# Changing a minibinder against a HicB family antitoxin

An arginine in a loop of the target met the starting binder in an unusually varied way: it lay against a leucine and formed hydrogen bonds with both a strand's backbone and a helix's glutamine. The target was a bacterial HicB family antitoxin from a type II toxin-antitoxin system, and the binder was a 67-residue miniprotein. All structures and outcomes here are computed predictions, plausible but untested by experiment.

Target sequence: MGDQERYDISEVSLKPSLLTVIIFPDSGRYVAKCPELDLATEMDTPHEAVEAIVQMLKEYAEDYHSREEMFARSPNRAHHKPYIDVLLECKTDWDIQELLEIKYGHLHLQPVSTGVA

Starting binder: MKRYEAVLLAYDPEEGKIIFIKLSGDGENPIEEELSGVTIEEAEEIIDRYSSRMRTILRRQLKELME

Predicted starting complex, target first:
Amino acid sequence: MGDQERYDISEVSLKPSLLTVIIFPDSGRYVAKCPELDLATEMDTPHEAVEAIVQMLKEYAEDYHSREEMFARSPNRAHHKPYIDVLLECKTDWDIQELLEIKYGHLHLQPVSTGVA
Amino acid sequence: MKRYEAVLLAYDPEEGKIIFIKLSGDGENPIEEELSGVTIEEAEEIIDRYSSRMRTILRRQLKELME
Repeated sequence: MGDQERYDISEVSLKPSLLTVIIFPDSGRYVAKCPELDLATEMDTPHEAVEAIVQMLKEYAEDYHSREEMFARSPNRAHHKPYIDVLLECKTDWDIQELLEIKYGHLHLQPVSTGVA
Repeated sequence: MKRYEAVLLAYDPEEGKIIFIKLSGDGENPIEEELSGVTIEEAEEIIDRYSSRMRTILRRQLKELME
């Protein structure tokens, strides 16, 4: 009989985070993008861009909730509600950060050259 | 001075309006929706003030609303 790691091996999966934050440089500033909620901001440093997008997630979720009927009618945003509901359950910035996977430098070669972004 | 400035676009089909939403977490003066009900031309003018990458992102959002 081997070790008792049988349970952990079956549970070792790459759990995707709920949301993605992509950081990339642009013209001397840094853009942070959350593709699931189609949010973006730019700041002077990568650290500031990450901090900004976290605050944007809070504000967007609160705004979404305050006028949900308007957002439900918006074709580009109506499908965001499941994410908004999870964000509204967060109590602290740390709770929000736990929902994120932050990627830096990987996407300046591909996603930004397609014409979608 | 602002801590950050971010924008997003939405569309209200019942009112036939593009909703231009600015978000800011400066904490002292939370920014509400500043340019609700803007025209496409107005949205494009605001978008043009951003960096090249941000303009690309925001123009894509605008195009999706105009389909």

That arginine was Arg77. The binder's first strand ran from target Thr41 to the loop carrying it, the second strand covered helical residues including target Met56 and Tyr60, and the second helix lay across the target's strands. Each round changed the baseline, meaning the best design so far.

## Round 1: Ala6Gly

For Ala6Gly, the predicted result was a large gain in binding over the starting design. In the binder's first strand, alanine had rested on target Met56, whereas glycine only grazed Ala40, Thr41 and Met56. Binder Met1 gained contact with target Glu51 and Gln55, and binder Tyr4 with target Glu59, which lost its hydrogen bonds to the second strand's backbone. Removing the methyl group may have let the first strand settle differently. This became the baseline.

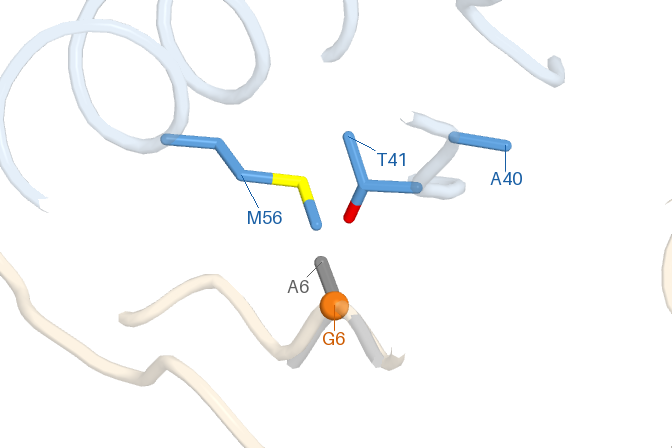
Ala6Gly near target Ala40, Thr41 and Met56, with the old side chain gray, the new residue orange and the target's residues blue. In every panel, a dashed line is a polar contact in that particular model; some don't hold up in repeat predictions, and the text doesn't count them.

## Round 2: Leu23Phe + Glu32Ile

With Leu23Phe + Glu32Ile, binding was expected to be better. On the second strand, binder position 23 kept target Glu59 and Tyr60 and traded Met56 for Asp63. On the third, Ile32 reached target Asp63, where glutamate had made no lasting contact. Removing a negative charge near this acidic surface may have helped, though the changes came together. Both were carried forward.

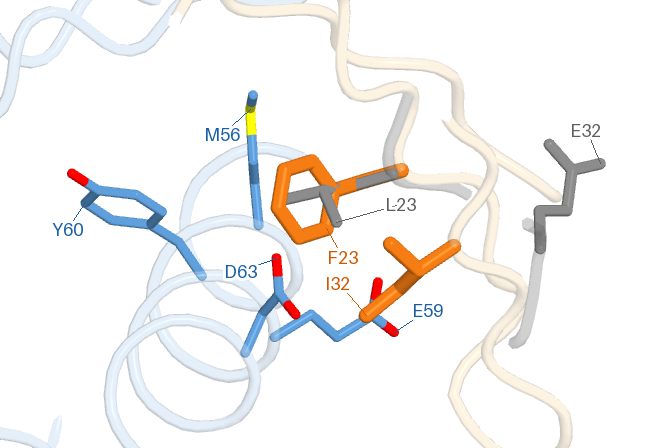
Leu23Phe + Glu32Ile beside target Met56, Glu59, Tyr60 and Asp63.

## Round 3: Ser24Ala + Glu64Leu

When Ser24Ala + Glu64Leu was applied, modelled binding stayed about the same. Binder position 24 lost a glancing contact with target Glu59. Leu64, in the binder's second helix, removed a like charge near target Asp38 but hardly reached that residue. The baseline was kept.

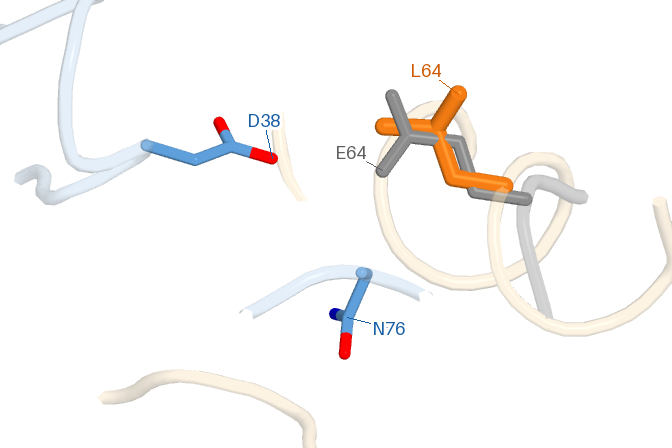
Glu64Leu near target Asp38 and Asn76.

## Round 4: Tyr4Asp + Leu8Phe

Tyr4Asp + Leu8Phe was predicted to lower affinity sharply. Binder Tyr4 had nestled among target Met43, Ala52, Gln55, Met56 and Glu59, hydrogen-bonding to the last. Aspartate exchanged all this for a salt bridge to target Arg29. Binder Phe8 added target Leu39 and Phe71 to the leucine's partners, Tyr60 and Arg77. Losing the tyrosine's broad packing seemed the likelier cause, but was not isolated. Neither change was kept.

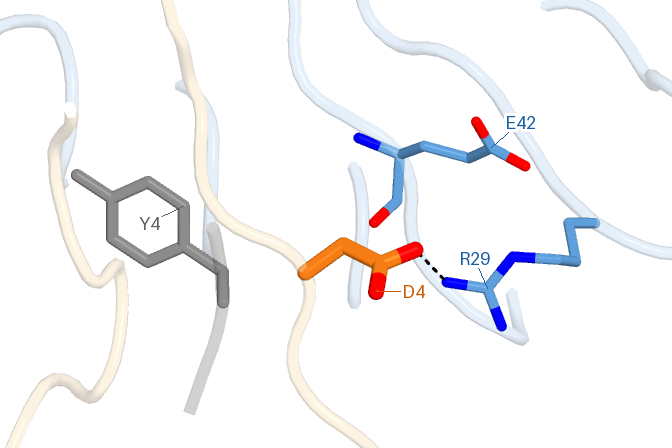
Tyr4Asp with target Arg29 and Glu42, the old binder laid onto the new pose.

## Round 5: Arg3Ile + Leu8Ala

For Arg3Ile + Leu8Ala, computed affinity declined. Binder position 3 only brushed target Met43 either way. Ala8 gave up the leucine's packing against target Tyr60 and Arg77, and binder Phe23 lost target Asp63. Alanine was probably too short to fill the space, and the pair was dropped.

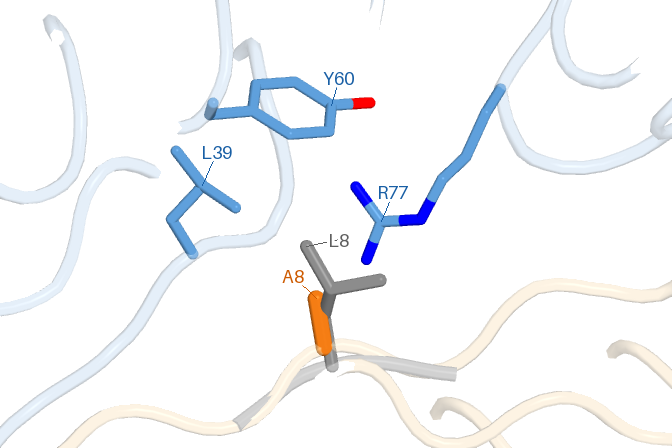
Leu8Ala with target Leu39, Tyr60 and Arg77.

## Round 6: Met1Gln + Gln61Arg

The predicted result for Met1Gln + Gln61Arg was a loss of binding relative to the baseline. The binder's first residue let go of target Glu51 and Gln55. Binder Gln61 had hydrogen-bonded to target Arg77 and to the backbone and side chain of Asp38; arginine replaced those bonds with a salt bridge to Asp38. Charge attraction may have been a poor substitute for an amide that both donates and accepts hydrogen bonds. The baseline stood.

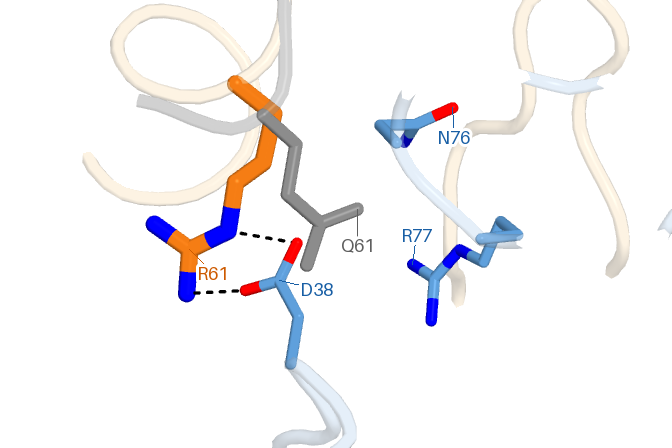
Gln61Arg beside target Asp38, Asn76 and Arg77.

## Round 7: Ala10Ser + Arg53Ser

With Ala10Ser + Arg53Ser, better binding was expected. Binder Ser10 turned a faint contact with target Ser74 into a hydrogen bond. In the second helix, Ser53 lost target Val31 but kept Phe24 and Asp26, adding a side-chain hydrogen bond to Asp26 as binder Ser51 lost its own. Small hydroxyl groups appeared to suit these polar partners, though neither change could be credited alone. Both entered the baseline.

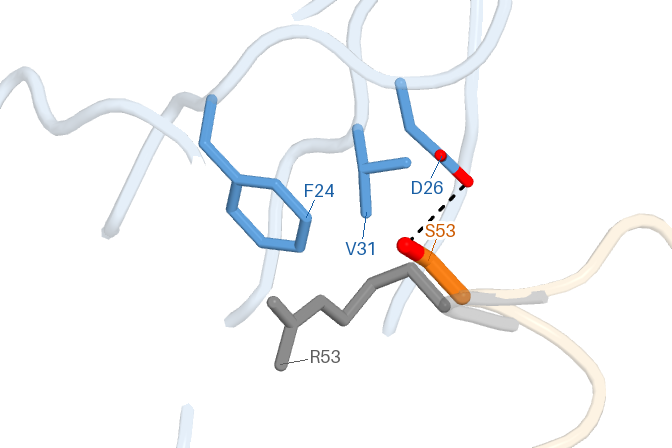
Arg53Ser with target Phe24, Asp26 and Val31.

## Round 8: Ser52Lys

When Ser52Lys was applied, predicted binding remained essentially unchanged. Binder Ser52, at the start of the second helix, had hydrogen-bonded to target Asp26. Lysine merely skimmed that residue and formed no salt bridge despite its opposite charge, while binder Pro13 gained target Met70. Serine stayed.

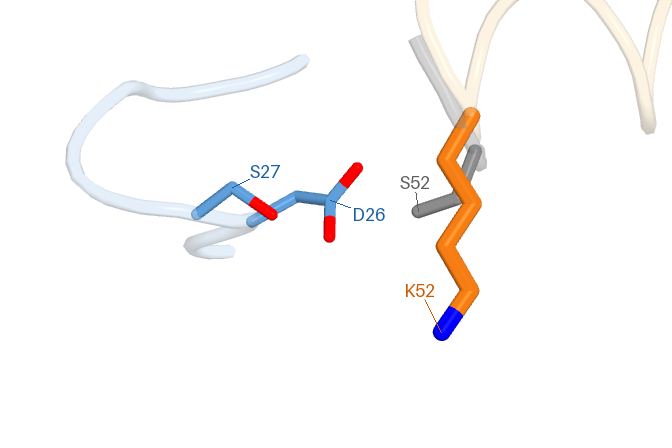
Ser52Lys near target Asp26 and Ser27.

## Round 9: Phe23Leu

Phe23Leu was modelled as preserving affinity. The restored leucine held target Met56 and Tyr60 but lost Glu59 and Asp63, while binder Leu8 picked up target Leu39. The ring thus seemed dispensable, hinting that Glu32Ile had mattered more in round 2. The baseline retained Phe23.

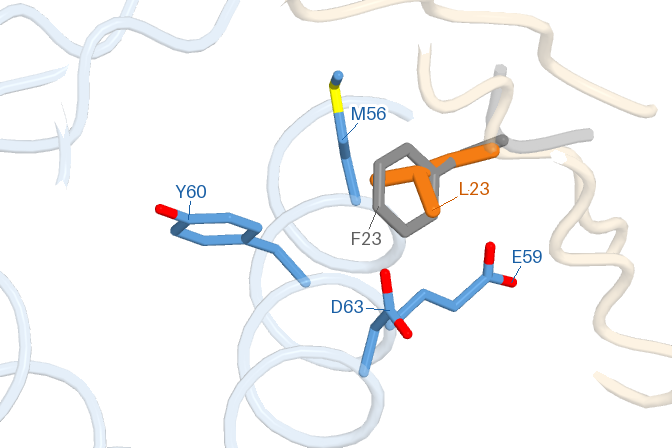
Phe23Leu beside target Met56, Glu59, Tyr60 and Asp63.

## Round 10: Leu8Gln + Glu14Lys

For Leu8Gln + Glu14Lys, predicted affinity fell steeply. Binder Gln8 touched target Leu39 and hydrogen-bonded to Arg77 but left Tyr60. In a binder loop, Lys14 lay against target Arg73, where glutamate had formed a salt bridge; binder Asp12 took over that pairing. A polar group in a greasy site and a positive charge beside arginine could each have contributed. Both were discarded.

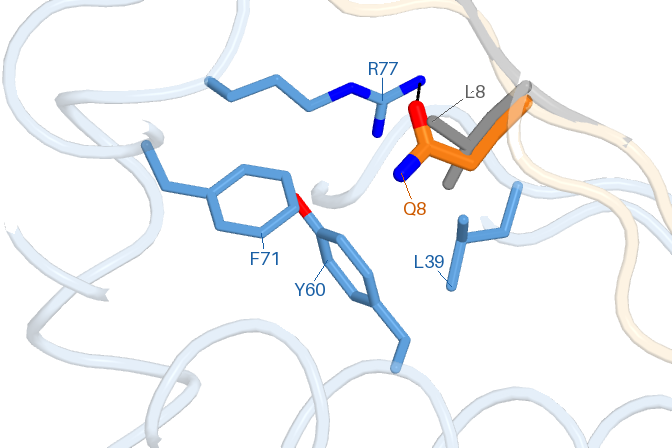
Leu8Gln among target Leu39, Tyr60, Phe71 and Arg77.

## Round 11: Glu5Asp + Met54Leu

Glu5Asp + Met54Leu gave a loss in computed binding against the baseline. Binder position 5 kept its backbone hydrogen bond to target Thr41. In the second helix, Leu54 retained target Ala40 and Glu42 but lost Thr41, perhaps because a branched side chain followed the strand less well than flexible methionine. The pair was not adopted.

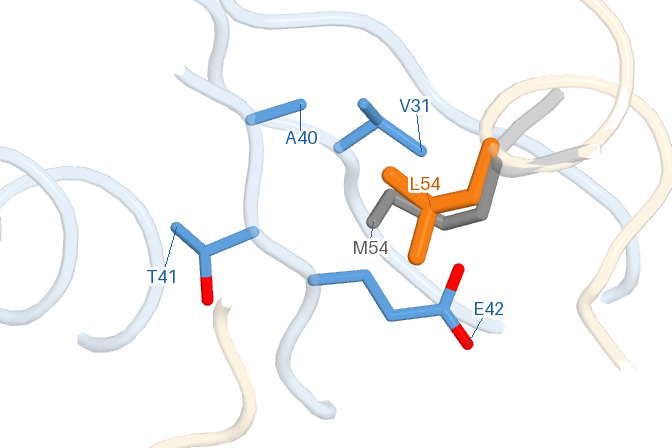
Met54Leu with target Val31, Ala40, Thr41 and Glu42.

## Round 12: Met54Asn + Gln61His

With Met54Asn + Gln61His, binding was expected to be far poorer. Binder Asn54 touched only target Glu42. His61 still hydrogen-bonded to the side chain of target Asp38, but no longer to its backbone or to Arg77. The binder shifted, rearranging its first strand's contacts, which suggested that the original helix residues helped position it. The baseline stood.

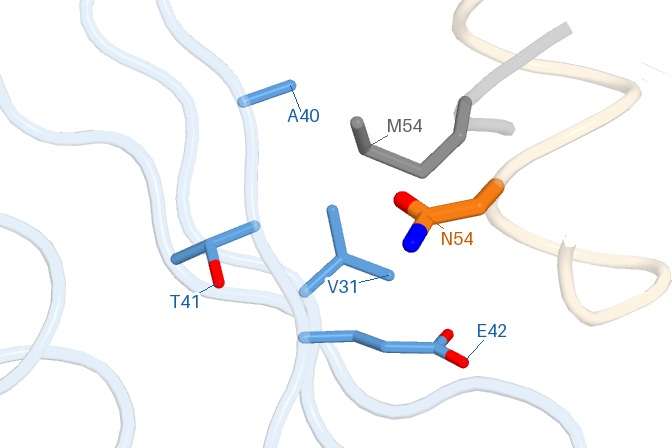
Met54Asn with target Val31, Ala40, Thr41 and Glu42.

## Round 13: Ser52Val

When Ser52Val was applied, modelled binding persisted at about the same level. Valine, lacking a hydroxyl, lost the hydrogen bond to target Asp26. Together with the lysine variant, this implied that the bond added little. The baseline kept serine.

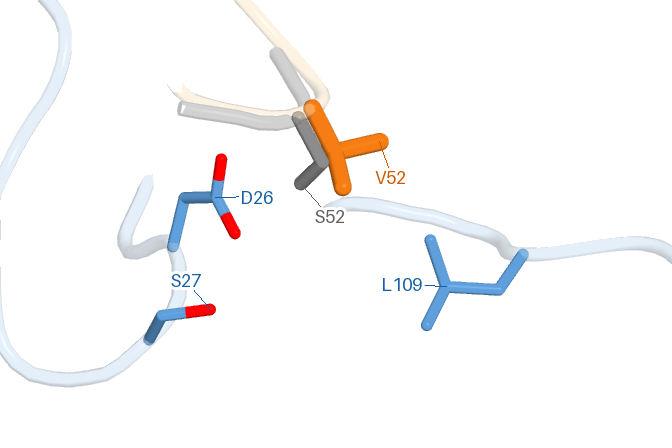
Ser52Val near target Asp26, Ser27 and Leu109.

## Round 14: Glu14Asp

Glu14Asp was predicted to preserve affinity. The shorter acid still formed a salt bridge with target Arg73, so this binder loop apparently tolerated either length. Glutamate remained in the baseline.

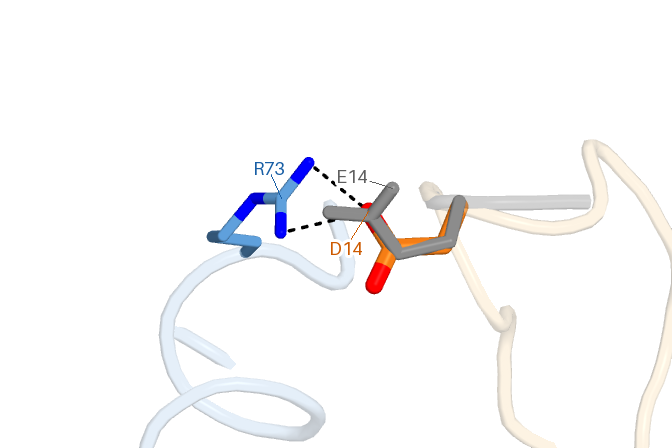
Glu14Asp beside target Arg73.

## Round 15: Arg3Tyr + Glu34Ser

For Arg3Tyr + Glu34Ser, computed affinity declined greatly. Binder position 3 again only brushed target Met43. On the third strand, Ser34 replaced a salt bridge to target Arg67 with a hydrogen bond. Binder Lys2, Phe23 and Ser53 also lost packing against target Met43, Asp63 and Phe24, respectively. The missing charge pair may have mattered, but Arg3 had now been replaced in two losing variants and could not be dismissed. Neither change was kept.

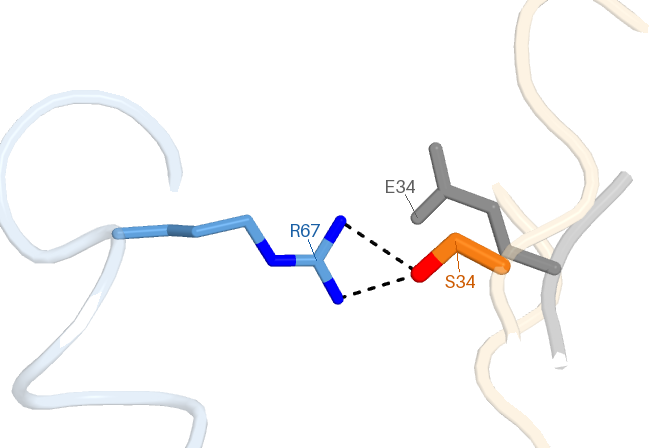
Glu34Ser beside target Arg67.

## Round 16: Leu9Asp + Glu34Trp

The predicted result for Leu9Asp + Glu34Trp was a large loss of binding. Binder Leu9 had made backbone hydrogen bonds to target Asn76 and Arg77, and binder Glu34 had paired with target Arg67. The variant could not be placed reliably, so no new contacts could explain the loss. It was set aside.

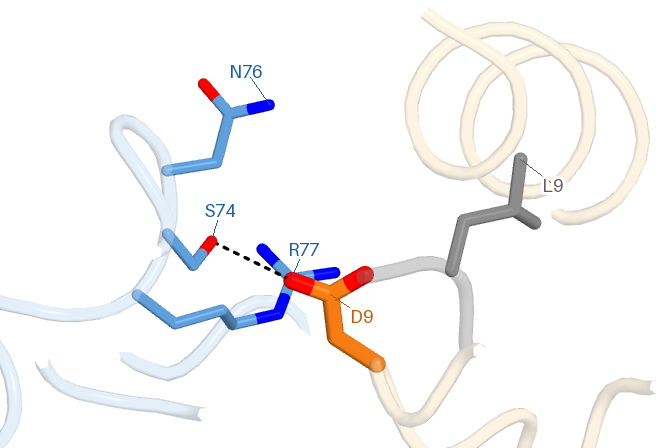
Leu9Asp with target Ser74, Asn76 and Arg77.

## Round 17: Leu9Lys + Tyr11Asp

With Leu9Lys + Tyr11Asp, much poorer binding was expected. Both binder positions had bonded to the target's loop through their backbones, with Tyr11 holding target Ser74 and leaning on Pro75. The variant's placement was uncertain, so disruption of the strand by the new charges remained a guess. The baseline was retained.

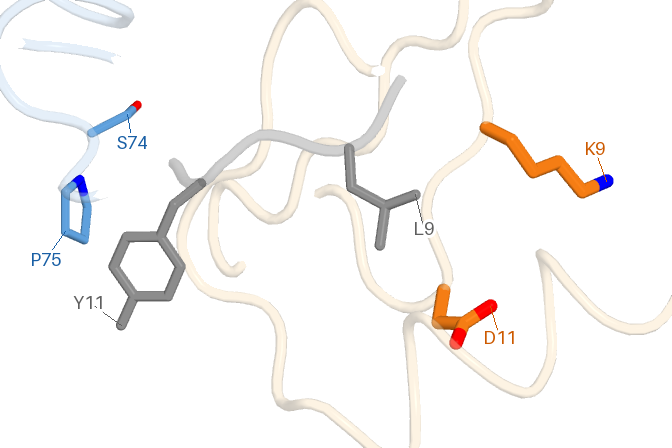
Leu9Lys + Tyr11Asp near target Ser74 and Pro75, the variant laid onto the earlier design's pose.

## Round 18: Phe23Leu + Glu64Asp

When Phe23Leu + Glu64Asp was applied, predicted binding held roughly steady. Binder Leu23 again kept target Met56 and Tyr60, and Asp64 left a negative charge near target Asp38. Binder Glu14 lost its salt bridge to target Arg73 without evident cost. The baseline did not change.

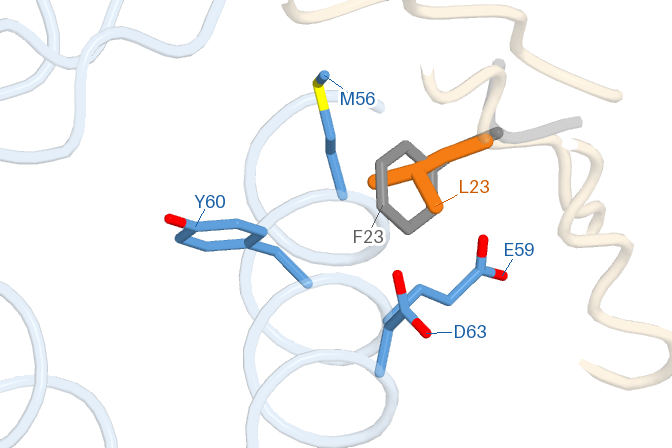
Phe23Leu with target Met56, Glu59, Tyr60 and Asp63.

## The final design

The best design came from round 7 and carried Ala6Gly + Ala10Ser + Leu23Phe + Glu32Ile + Arg53Ser. It was predicted to bind far better than the start, with a confidently modelled interface.

Final binder: MKRYEGVLLSYDPEEGKIIFIKFSGDGENPIIEELSGVTIEEAEEIIDRYSSSMRTILRRQLKELME

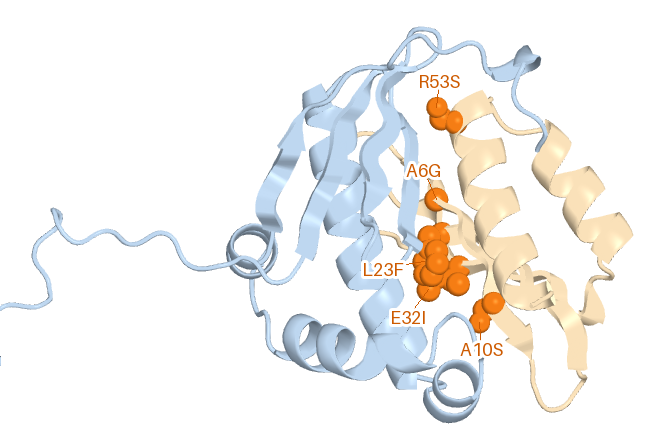
The whole final complex, with the target pale blue, the binder pale orange and the side chains that differ from the start as orange spheres.

## What this target wants from a binder

The predictions favored a first strand whose backbone bonded to target Thr41, Ser74, Asn76 and Arg77. Along it they preferred glycine at binder position 6, the only gain traced to a single change, tyrosine at 4 against the patch around target Met56, and a medium-sized hydrophobic residue at 8 against target Tyr60 and Arg77.

Elsewhere, mostly on the evidence of paired changes, they favored serines at binder positions 10 and 53, flexible methionine at 54, and glutamine at 61 linking target Asp38 and Arg77. The target's helical face was best met by leucine or phenylalanine at binder position 23, isoleucine at 32, and an acid at 34 opposite target Arg67. Binder positions 24, 52 and 64 tolerated the replacements tried, and 14 accepted either acid.

With the same caution about pairs, the predictions argued against aspartate at binder position 4, small or polar residues at 8, charges at 9 and 11, a positive charge at 14, and replacing Arg3, Glu34, Met54 or Gln61. Variants that traded broad packing or a hydrogen-bond network for a new salt bridge were predicted to bind less well.